User: The target is a type II toxin-antitoxin system RelE/ParE family toxin from unclassified Flavobacteriales.

Target sequence: MVEQQHYEIEITHPARKRYREEILNYLLDNFSFERALKINDNITELVATLSTIPERGTLEQQLENYHQKFRFILHKETRNLEIKIIYYVNQSIKKVYVTDFFPVLMYPEKLKRRN

Starting nanobody, numbered sequentially like the target: QVQLVESGGGLVQAGGSLRLSCAVSGRTFDILFLGWFRQAPGKEREFVAGILWSTGRTYVADSAKGRFTISRDNAKNSVYLQMDSLKPEDTALYYCAAVGLDVRSQSEELPRSTYWGQGTQVTVSS

In silico complex, binder last:
């Protein structure tokens, strides 16, 4: 009878913009296309987990002065790529707003795609 | 609901040409990348060519460079694959794929960031 609460996830326009303009470009420039698609899937799957127990994310101290309680979860794909997924939860409508995909680490890979 | 519609496949003699089309329809969807993959019987699906929506930058697999050209129509959310100098080893089922960042439709199934069409057959006879 007890059901897990499910939150609707919305990725805000600024978050989509940074992902499209910085993250995806990095993936396509530094990995084979097949690997870049897999990494995109990994990031999307991690974001989707915020539909349950979204309060598990770490409170973002650099944003503590805002009305919203911003939180983050980390995605580490390689030693050169780590992304902080920043979000807040609106409990009254059961909705999670992903506000940024912030690159904590995003260095060129040493070995580029051959061919 | 996202749908991909491929067209333009068929039977062609070696050295010939075909033009494939792929349209994304059914909903608003932030397309990050749209492109083509192919799969011959008993083989793994492989990347052929694609286009990054933000910049228009194209990517073409080494096996297709110099022979295949990808282009797009932003207004129709469509891409075209012009295939010239076709070889029998190009024979495959060609799939269109759309890559996005969409988690709005949460279900018990794993979320999808890539949508695939049903494919269009290209057969190149010697």
């Amino acid at each position: 009878m007890v059901e897990q609460q499910h939150y609707e996830i919305e990725i805000t326009h600024p978050a989509r913009k940074r992902y499209r303009e910085e993250i995806l470009n990095y993936l396509l420039d530094n990995f084979s296309f097949e690997r870049a698609l897999k990494i995109n899937d990994n990031i999307t799957e991690l974001v989707a987990t915020l539909s349950t127990i979204p309060e598990r994310g770490t409170l973002e101290q650099q944003l503590e002065n805002y009305h919203q309680k911003f939180r983050f979860i980390l995605h580490k794909e390689t030693r050169n790529l780590e992304i902080k997924i920043i979000y807040y939860v609106n409990q009254s409508i059961k909705k999670v707003y992903v506000t940024d995909f912030f690159p904590v680490l995003m260095y060129p890979e040493k070995l580029k795609r051959r061919n | 609901q996202v749908q991909l519609v491929e067209s333009g496949g068929g039977l062609v003699q070696a050295g010939g040409s075909l033009r494939l089309s792929c349209a994304v329809s059914g909903r608003t969807f932030d397309i990050l990348f749209l492109g083509w993959f192919r799969q011959a019987p008993g083989k793994e699906r492989e990347f052929v060519a694609g286009i990054l929506w933000s910049t228009g930058r194209t990517y073409v697999a080494d096996s297709a460079k110099g022979r295949f050209t990808i282009s797009r129509d932003n207004a129709k959310n469509s891409v075209y694959l012009q295939m010239d100098s076709l070889k029998p080893e190009d024979t495959a089922l060609y799939y269109c794929a759309a890559v996005g960042l969409d988690v709005r439709s949460q279900s018990e199934e794993l979320p999808r960031s890539t949508y695939w069409g049903q494919g269009t057959q290209v057969t190149v006879s010697s």

Expert: All structures and binding outcomes here are computed predictions, not measurements.

User: The first mutant changes binder Phe33 to Tyr in CDR1 and Ser113 to Thr in CDR3. Phe33 packs against the target's own Phe33, while Ser113 hydrogen-bonds to target Asn40 and Asp41 and touches Thr44. Is predicted binding worse than for the starting sequence?

Expert: Yes, worse, and no reliable pose emerges. A hydroxyl may suit the aromatic contact poorly, or threonine's methyl may crowd the hydrogen bonds. The starting design stays the parent sequence.

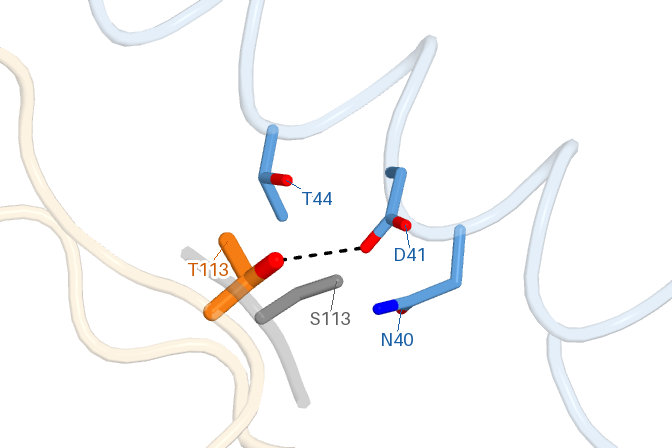
Ser113 to Thr near Asn40, Asp41 and Thr44, with the old side chain gray, the new one orange and target residues blue. Only one of the repeated predictions is pictured each time, with dashes for its possible hydrogen bonds; only those that persist from model to model count as bonds in the text.

User: Take Ser54 to Arg in CDR2, plus Gly100 to Ser, Gln106 to Asn and Thr114 to Leu in CDR3. Ser54 touches target Arg20, and the others make little or no contact. Would the predicted hold be firmer?

Expert: No, about as firm, so the parent sequence stays. Arg54 brings like charge beside target Arg20, while Leu114 packs against target Leu37. Repulsion and added packing may cancel.

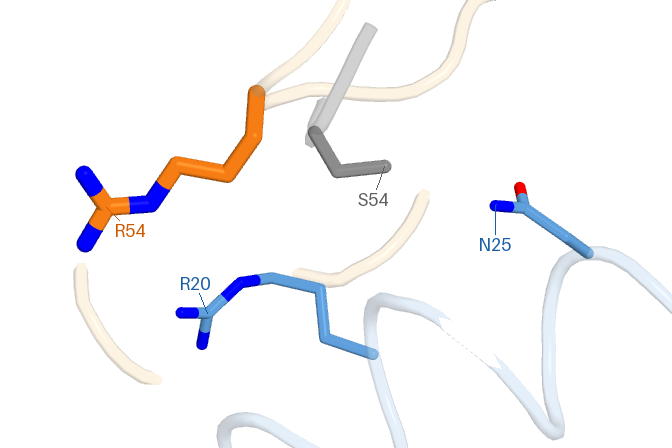
Ser54 to Arg near target Arg20 and Asn25.

User: How does predicted affinity compare with Val99 to Ile and Leu101 to Asn, both in CDR3? Val99 touches target Leu37. Leu101 sits against target Ile11, Tyr19 and Phe101, and its backbone hydrogen-bonds to Arg16.

Expert: It falls far short of the parent sequence, with no dependable pose. Polar asparagine in a greasy pocket is the likelier cause, though neither edit is isolated.

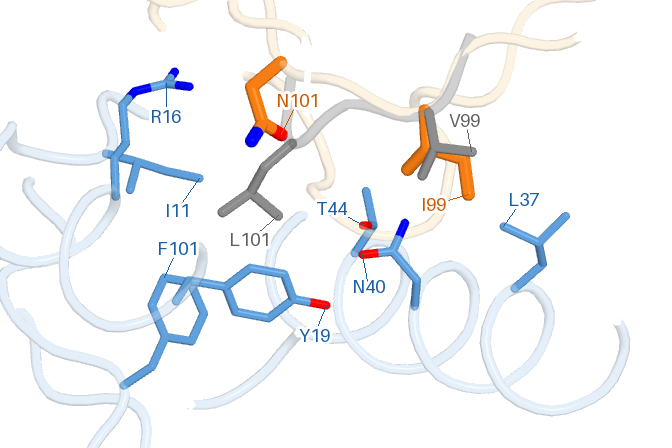
Leu101 to Asn and Val99 to Ile, overlaid on the parent pose near target Ile11, Tyr19, Leu37 and Phe101.

User: Is Leu32 to Val with Asp102 to Glu predicted to bind worse? CDR1's Leu32 lies against target Tyr19, Arg20 and Leu24, and CDR3's Asp102 grazes target Thr44.

Expert: Yes, worse, and its placement is uncertain. Shorter valine may fail to reach the helical surface that leucine covers, although Glu102 could contribute.

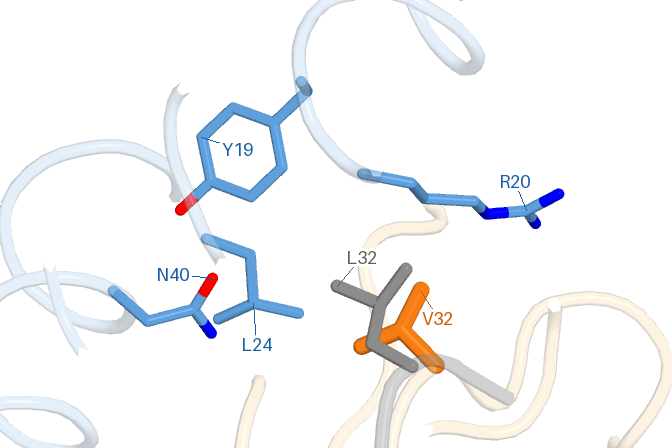
Leu32 to Val near target Tyr19, Arg20 and Leu24.

User: Would Asp30 to Glu with Leu32 to Arg hold more firmly in the model? In CDR1, Asp30 forms a salt bridge with target Arg16, and Leu32 covers that same helical patch.

Expert: No, far less firmly, with no trustworthy pose. Glutamate keeps its charge, so suspicion falls on arginine, which would replace a hydrophobic contact with positive charge near target Arg16 and Arg20.

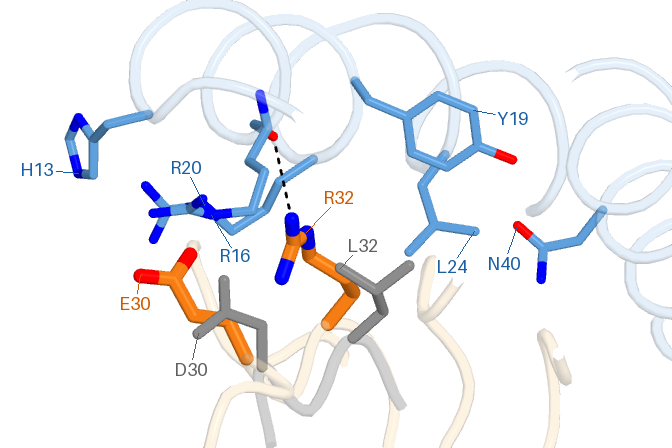
Leu32 to Arg and Asp30 to Glu near target Arg16, Tyr19, Arg20 and Leu24.

User: How does Tyr59 to Leu with Gly100 to Ser compare in predicted affinity? CDR2's Tyr59 rests on target Leu28, and Gly100 brushes target Asn40.

Expert: It closely matches the parent sequence, which stays. Leu59 touches target Leu28 and Phe33, while Ser100 makes only glancing contacts. An aliphatic side chain apparently serves this hydrophobic patch too.

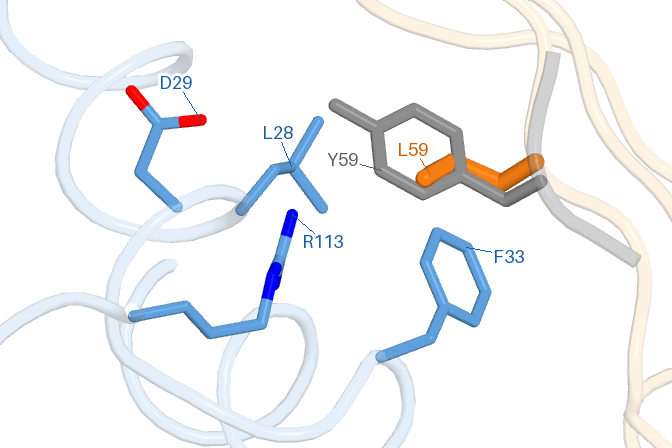
Tyr59 to Leu near target Leu28, Asp29 and Phe33.

User: Is Phe33 to Tyr with Leu101 to Tyr expected to bind worse? The old residues meet target Phe33 and the target's Ile11, Tyr19 and Phe101 pocket, respectively.

Expert: Yes, far worse, without a reliable pose. Both edits put hydroxyls into hydrophobic contacts, and tyrosine may also be too bulky for leucine's pocket.

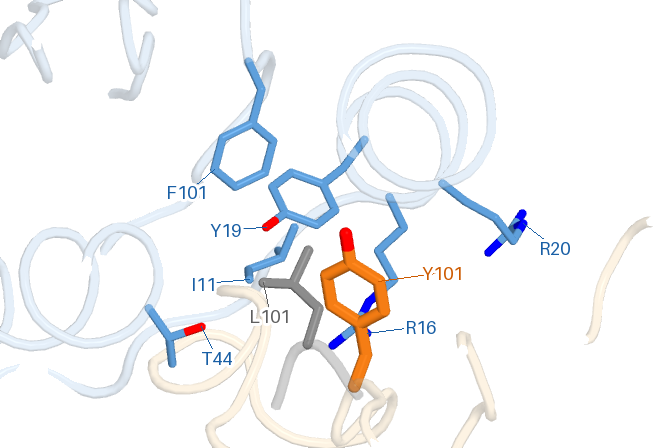
Leu101 to Tyr, overlaid on the parent pose near target Ile11, Tyr19 and Phe101.

User: Would Leu52 to Tyr with Tyr59 to Met give a firmer predicted hold? Both CDR2 residues touch target Leu28, and Leu52 also reaches target Leu24.

Expert: No, about the same, so neither is kept. Tyr52 trades target Leu24 for a hydrogen bond to Asn25, and Met59 covers target Leu28 and Phe33. The contacts seem to be exchanged without net benefit.

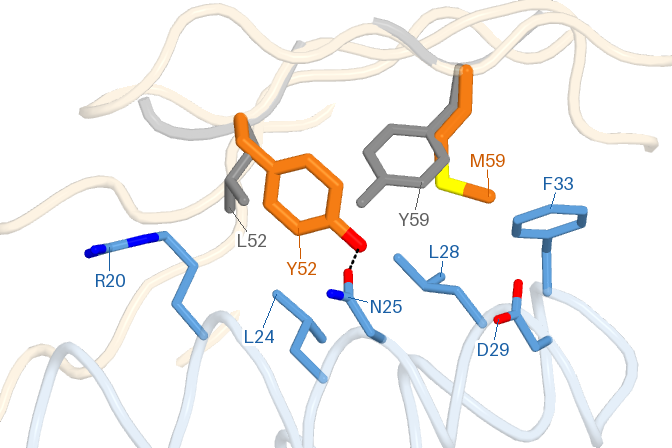
Leu52 to Tyr and Tyr59 to Met near target Leu24, Asn25, Leu28 and Phe33, with the old binder overlaid on the new pose.

User: What about predicted affinity for Leu52 to Ile with Arg57 to Ser? Leu52 covers target Leu24 and Leu28, and Arg57, also in CDR2, forms a salt bridge with target Asp29.

Expert: It falls far below the parent sequence, and the pose is unresolved. Serine cannot make that salt bridge, which is the more plausible cause, though isoleucine's branching may matter too.

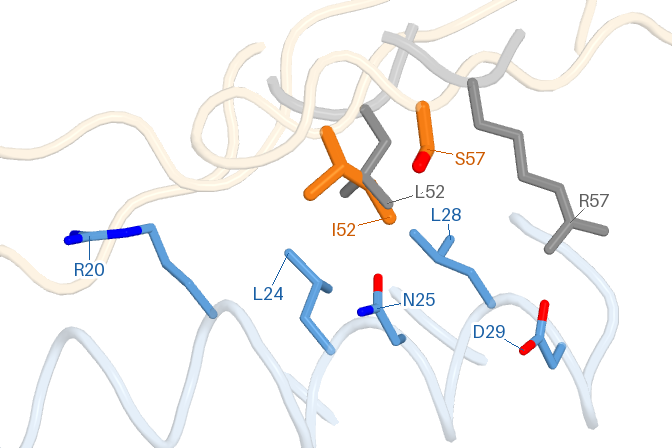
Leu52 to Ile and Arg57 to Ser near target Leu24, Leu28 and Asp29.

User: Is Asp30 to Ser with Thr55 to Ile predicted to be worse? Asp30 pairs with target Arg16, while CDR2's Thr55 has no consistent contact.

Expert: Yes, worse, with no convincing pose. Losing the negative charge facing target Arg16 may be responsible, but Ile55 cannot be excluded.

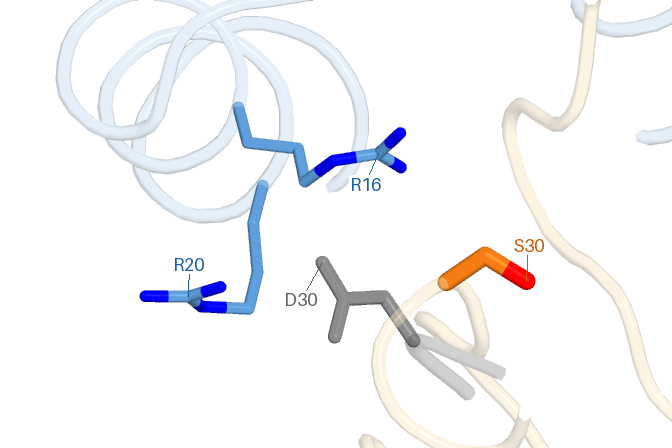
Asp30 to Ser near target Arg16 and Arg20.

User: Would Tyr59 to Trp with Val99 to Gly hold more firmly in the model? The old side chains touch target Leu28 and Leu37, respectively.

Expert: Yes, more firmly, and this becomes the parent sequence. Trp59 spans target Leu28 and Phe33. Gly99 makes little contact, but binder Phe33 now reaches target Leu24, Ala36 and Leu37, perhaps using the space valine vacates.

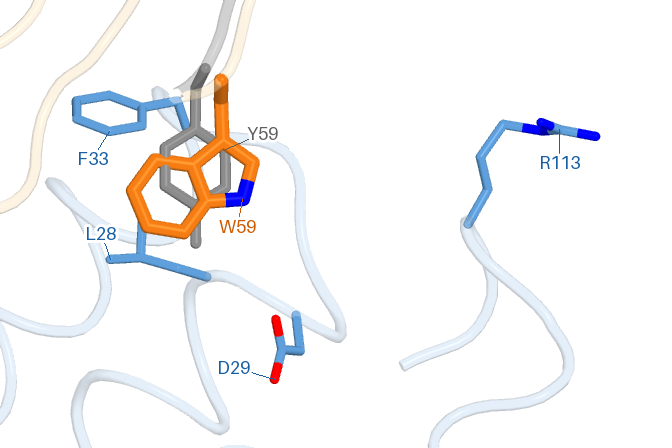
Tyr59 to Trp near target Leu28, Asp29 and Phe33.

User: Next come Trp59 to Tyr, Gly99 to Met, Asp102 to Gly and Gln106 to Ser. Trp59 covers target Leu28 and Phe33, Gly99 skims target Leu37 and Asn40, Gln106 skims target Glu8, and Asp102 has no stable contact. How does predicted affinity compare?

Expert: It outperforms the parent sequence, and all four edits carry forward. Tyr59 keeps tryptophan's partners, while Gly102 and Ser106 stay clear of the target. Met99 packs against target Leu24, Ala36, Leu37 and Asn40, largely taking over from binder Phe33. Its long, flexible side chain plausibly fills this hollow well, though its share of the gain is unknown.

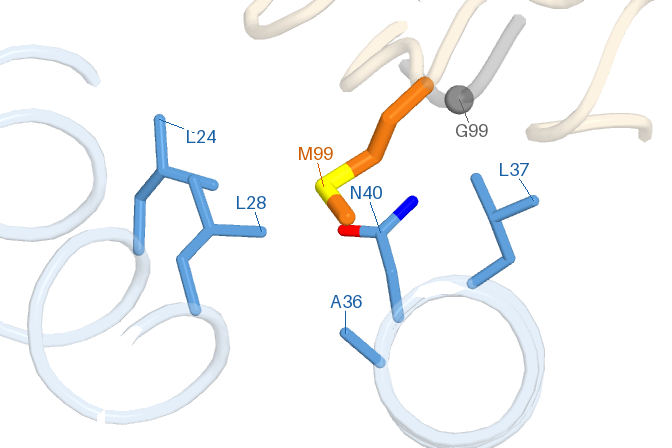
Gly99 to Met near target Leu24, Ala36, Leu37 and Asn40.

User: Is Leu101 to Tyr with Ser105 to Ile expected to bind worse? Leu101 now touches target Ile11, Arg16 and Tyr19, and CDR3's Ser105 hydrogen-bonds to the target backbone at Tyr7 and Ile9.

Expert: Yes, far worse. Tyr101 still occupies the pocket, but Ile105 makes no lasting contact, and binder Gly100 loses its backbone hydrogen bond to target Asn40. The larger ring may displace the loop, consistent with the earlier Tyr101 mutant.

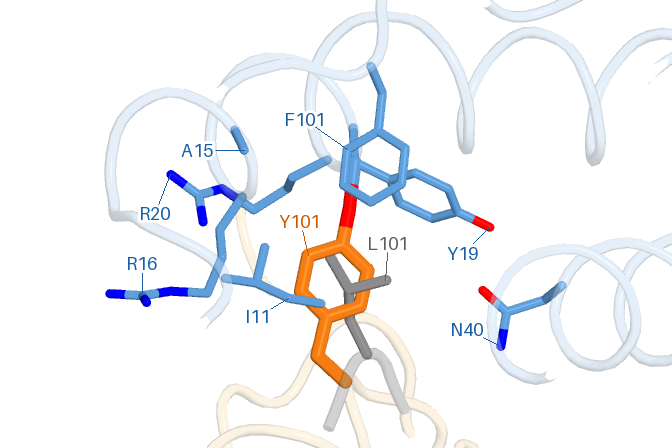
Leu101 to Tyr near target Ile11, Arg16, Tyr19 and Phe101.

User: Would Phe33 to Ile with Thr114 to Tyr tighten the predicted hold? Binder Phe33 touches target Leu28 and Phe33, while Thr114 touches target Leu37 and hydrogen-bonds to Asp41.

Expert: No, it is far looser. Ile33 touches target Leu24 and Phe33 but loses Leu28, and Tyr114 gives up the hydrogen bonding. The binder's framework Phe37 also loses target Phe33 and Glu34, suggesting a disrupted aromatic cluster.

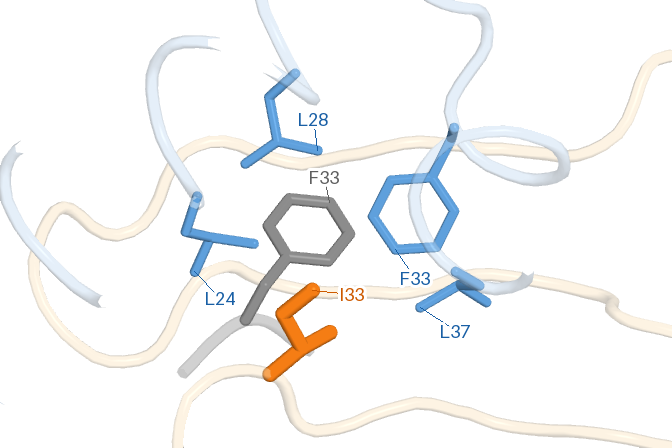
Phe33 to Ile near target Leu24, Leu28, Phe33 and Leu37.

User: How does Leu52 to Thr with Ser107 to Pro compare in predicted affinity? Leu52 rests on target Leu24 and Leu28, and CDR3's Ser107 grazes target His6.

Expert: It outperforms the parent sequence and replaces it. Neither new residue makes much contact, so their contacts do not explain the gain. Elsewhere, binder Tyr59 gains a hydrogen bond to target Asp29, and binder Arg104 a salt bridge to target Glu45. Proline might help by stiffening the loop.

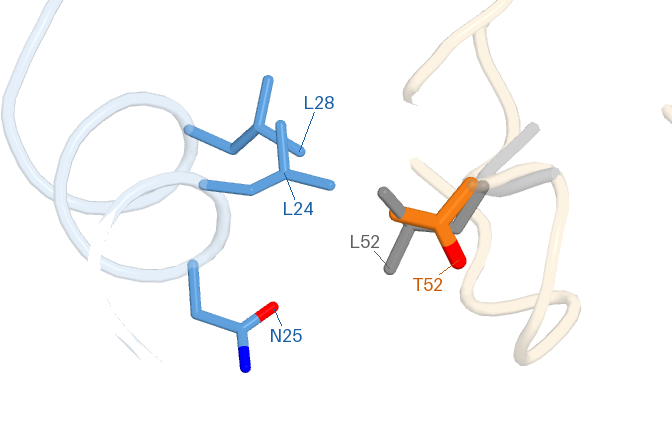
Leu52 to Thr near target Leu24, Asn25 and Leu28.

User: Is Arg104 to His with Ser105 to Ile predicted to be worse? CDR3's Arg104 has that salt bridge, and Ser105's backbone now hydrogen-bonds to target His6.

Expert: No, they are comparable, and the parent sequence stays. Ile105 pairs backbone to backbone with the target strand at Ile9 and packs against Ile9, Val47 and Ala48. His104 touches target Glu10, but losing the salt bridge may offset the new packing.

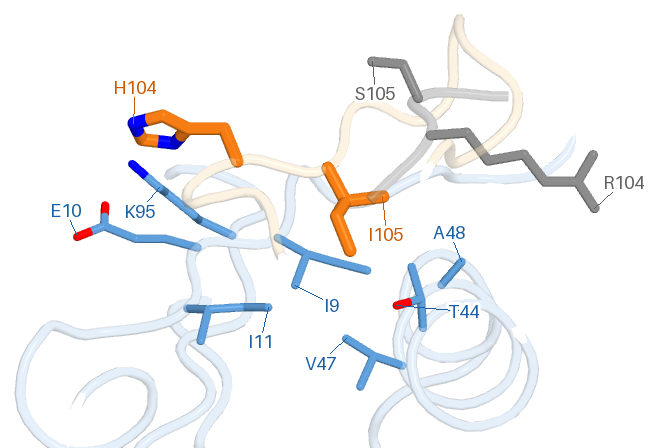
Ser105 to Ile and Arg104 to His near target Ile9, Glu10, Val47 and Ala48, with the old binder overlaid on the new pose.

User: Consider Asp30 to Ile, Leu32 to Phe, Tyr59 to Arg and Ser113 to Asp. On the target, Asp30 pairs with Arg16, Leu32 covers Tyr19, Arg20 and Leu24, Tyr59 contacts Leu28, Asp29 and Phe33, and Ser113 hydrogen-bonds to Asp41 and Thr44. Would the modelled hold be firmer?

Expert: No, far weaker, and the pose shifts. Phe32 keeps leucine's partners, and Arg59 hydrogen-bonds to the target backbone at Leu28 and Phe31. However, Ile30 loses the salt bridge and Asp113 puts negative charge beside target Asp41, both plausible costs.

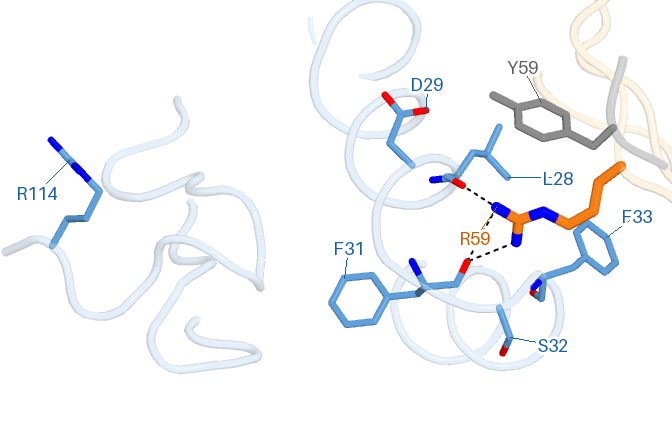
Tyr59 to Arg near target Leu28, Asp29, Phe31 and Phe33.

User: How does Gly100 to Thr with Ser105 to Ile compare in predicted affinity? Their backbones currently hydrogen-bond to target Asn40 and His6, respectively.

Expert: It outperforms the parent sequence, and both edits are kept. Thr100 preserves the bond to target Asn40, while Ile105 again pairs with the target strand and packs against Ile9, Val47 and Ala48. This time binder Arg104 remains, forming a salt bridge with target Glu8. The gain may depend on that combination, or on Thr100.

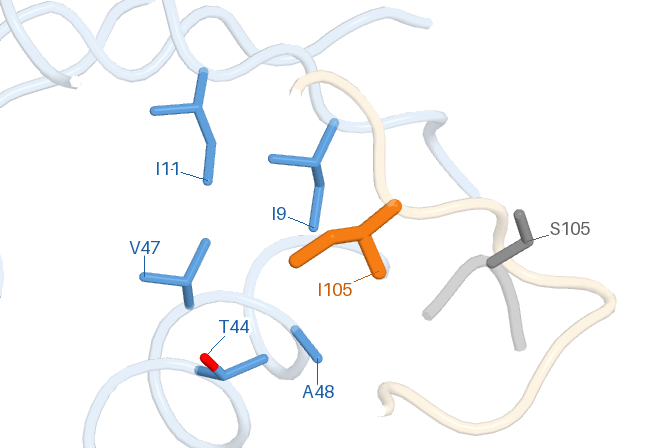
Ser105 to Ile near target Ile9, Val47 and Ala48, with the old binder overlaid on the new pose.

User: Which design is best overall?

Expert: That last mutant is predicted to bind far better than the start, with a confidently modelled interface. It carries Leu52 to Thr, Val99 to Met, Gly100 to Thr, Asp102 to Gly, Ser105 to Ile, Gln106 to Ser and Ser107 to Pro.

Its sequence: QVQLVESGGGLVQAGGSLRLSCAVSGRTFDILFLGWFRQAPGKEREFVAGITWSTGRTYVADSAKGRFTISRDNAKNSVYLQMDSLKPEDTALYYCAAMTLGVRISPEELPRSTYWGQGTQVTVSS

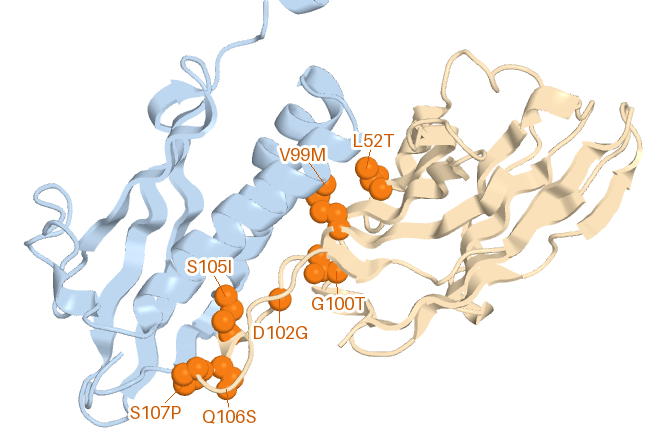
The final complex, with the target pale blue, the binder pale orange and side chains that differ from the start as orange spheres.

User: What does this target want from a binder?

Expert: The predictions favor hydrophobic coverage of its helices, bordered by matching polar groups. Since the edits come in groups, individual preferences are inferences.

Binder Leu32 and Leu101 suit the surface around target Tyr19, and Met99 suits the hollow by target Leu24, Ala36 and Leu37. Binder Phe33, Phe37, Phe47 and Tyr59 gather around target Phe33, with position 59 tolerating several largely hydrophobic side chains. In CDR3, Val103 and Ile105 pair with the target's strand, and Ile105 adds packing against target Val47 and Ala48.

At the borders, the predictions favor binder Arg57 facing target Asp29, Arg104 near target Glu8, and small hydroxyl side chains at 113 and 114 beside target Asp41. Asp30 also seems worth keeping, although its salt bridge is not seen in the final model.

They disfavor mutants with polar or bulky replacements for binder Leu101, substitutions at Leu32 or Phe33, loss of Arg57, or negative charge beside target Asp41.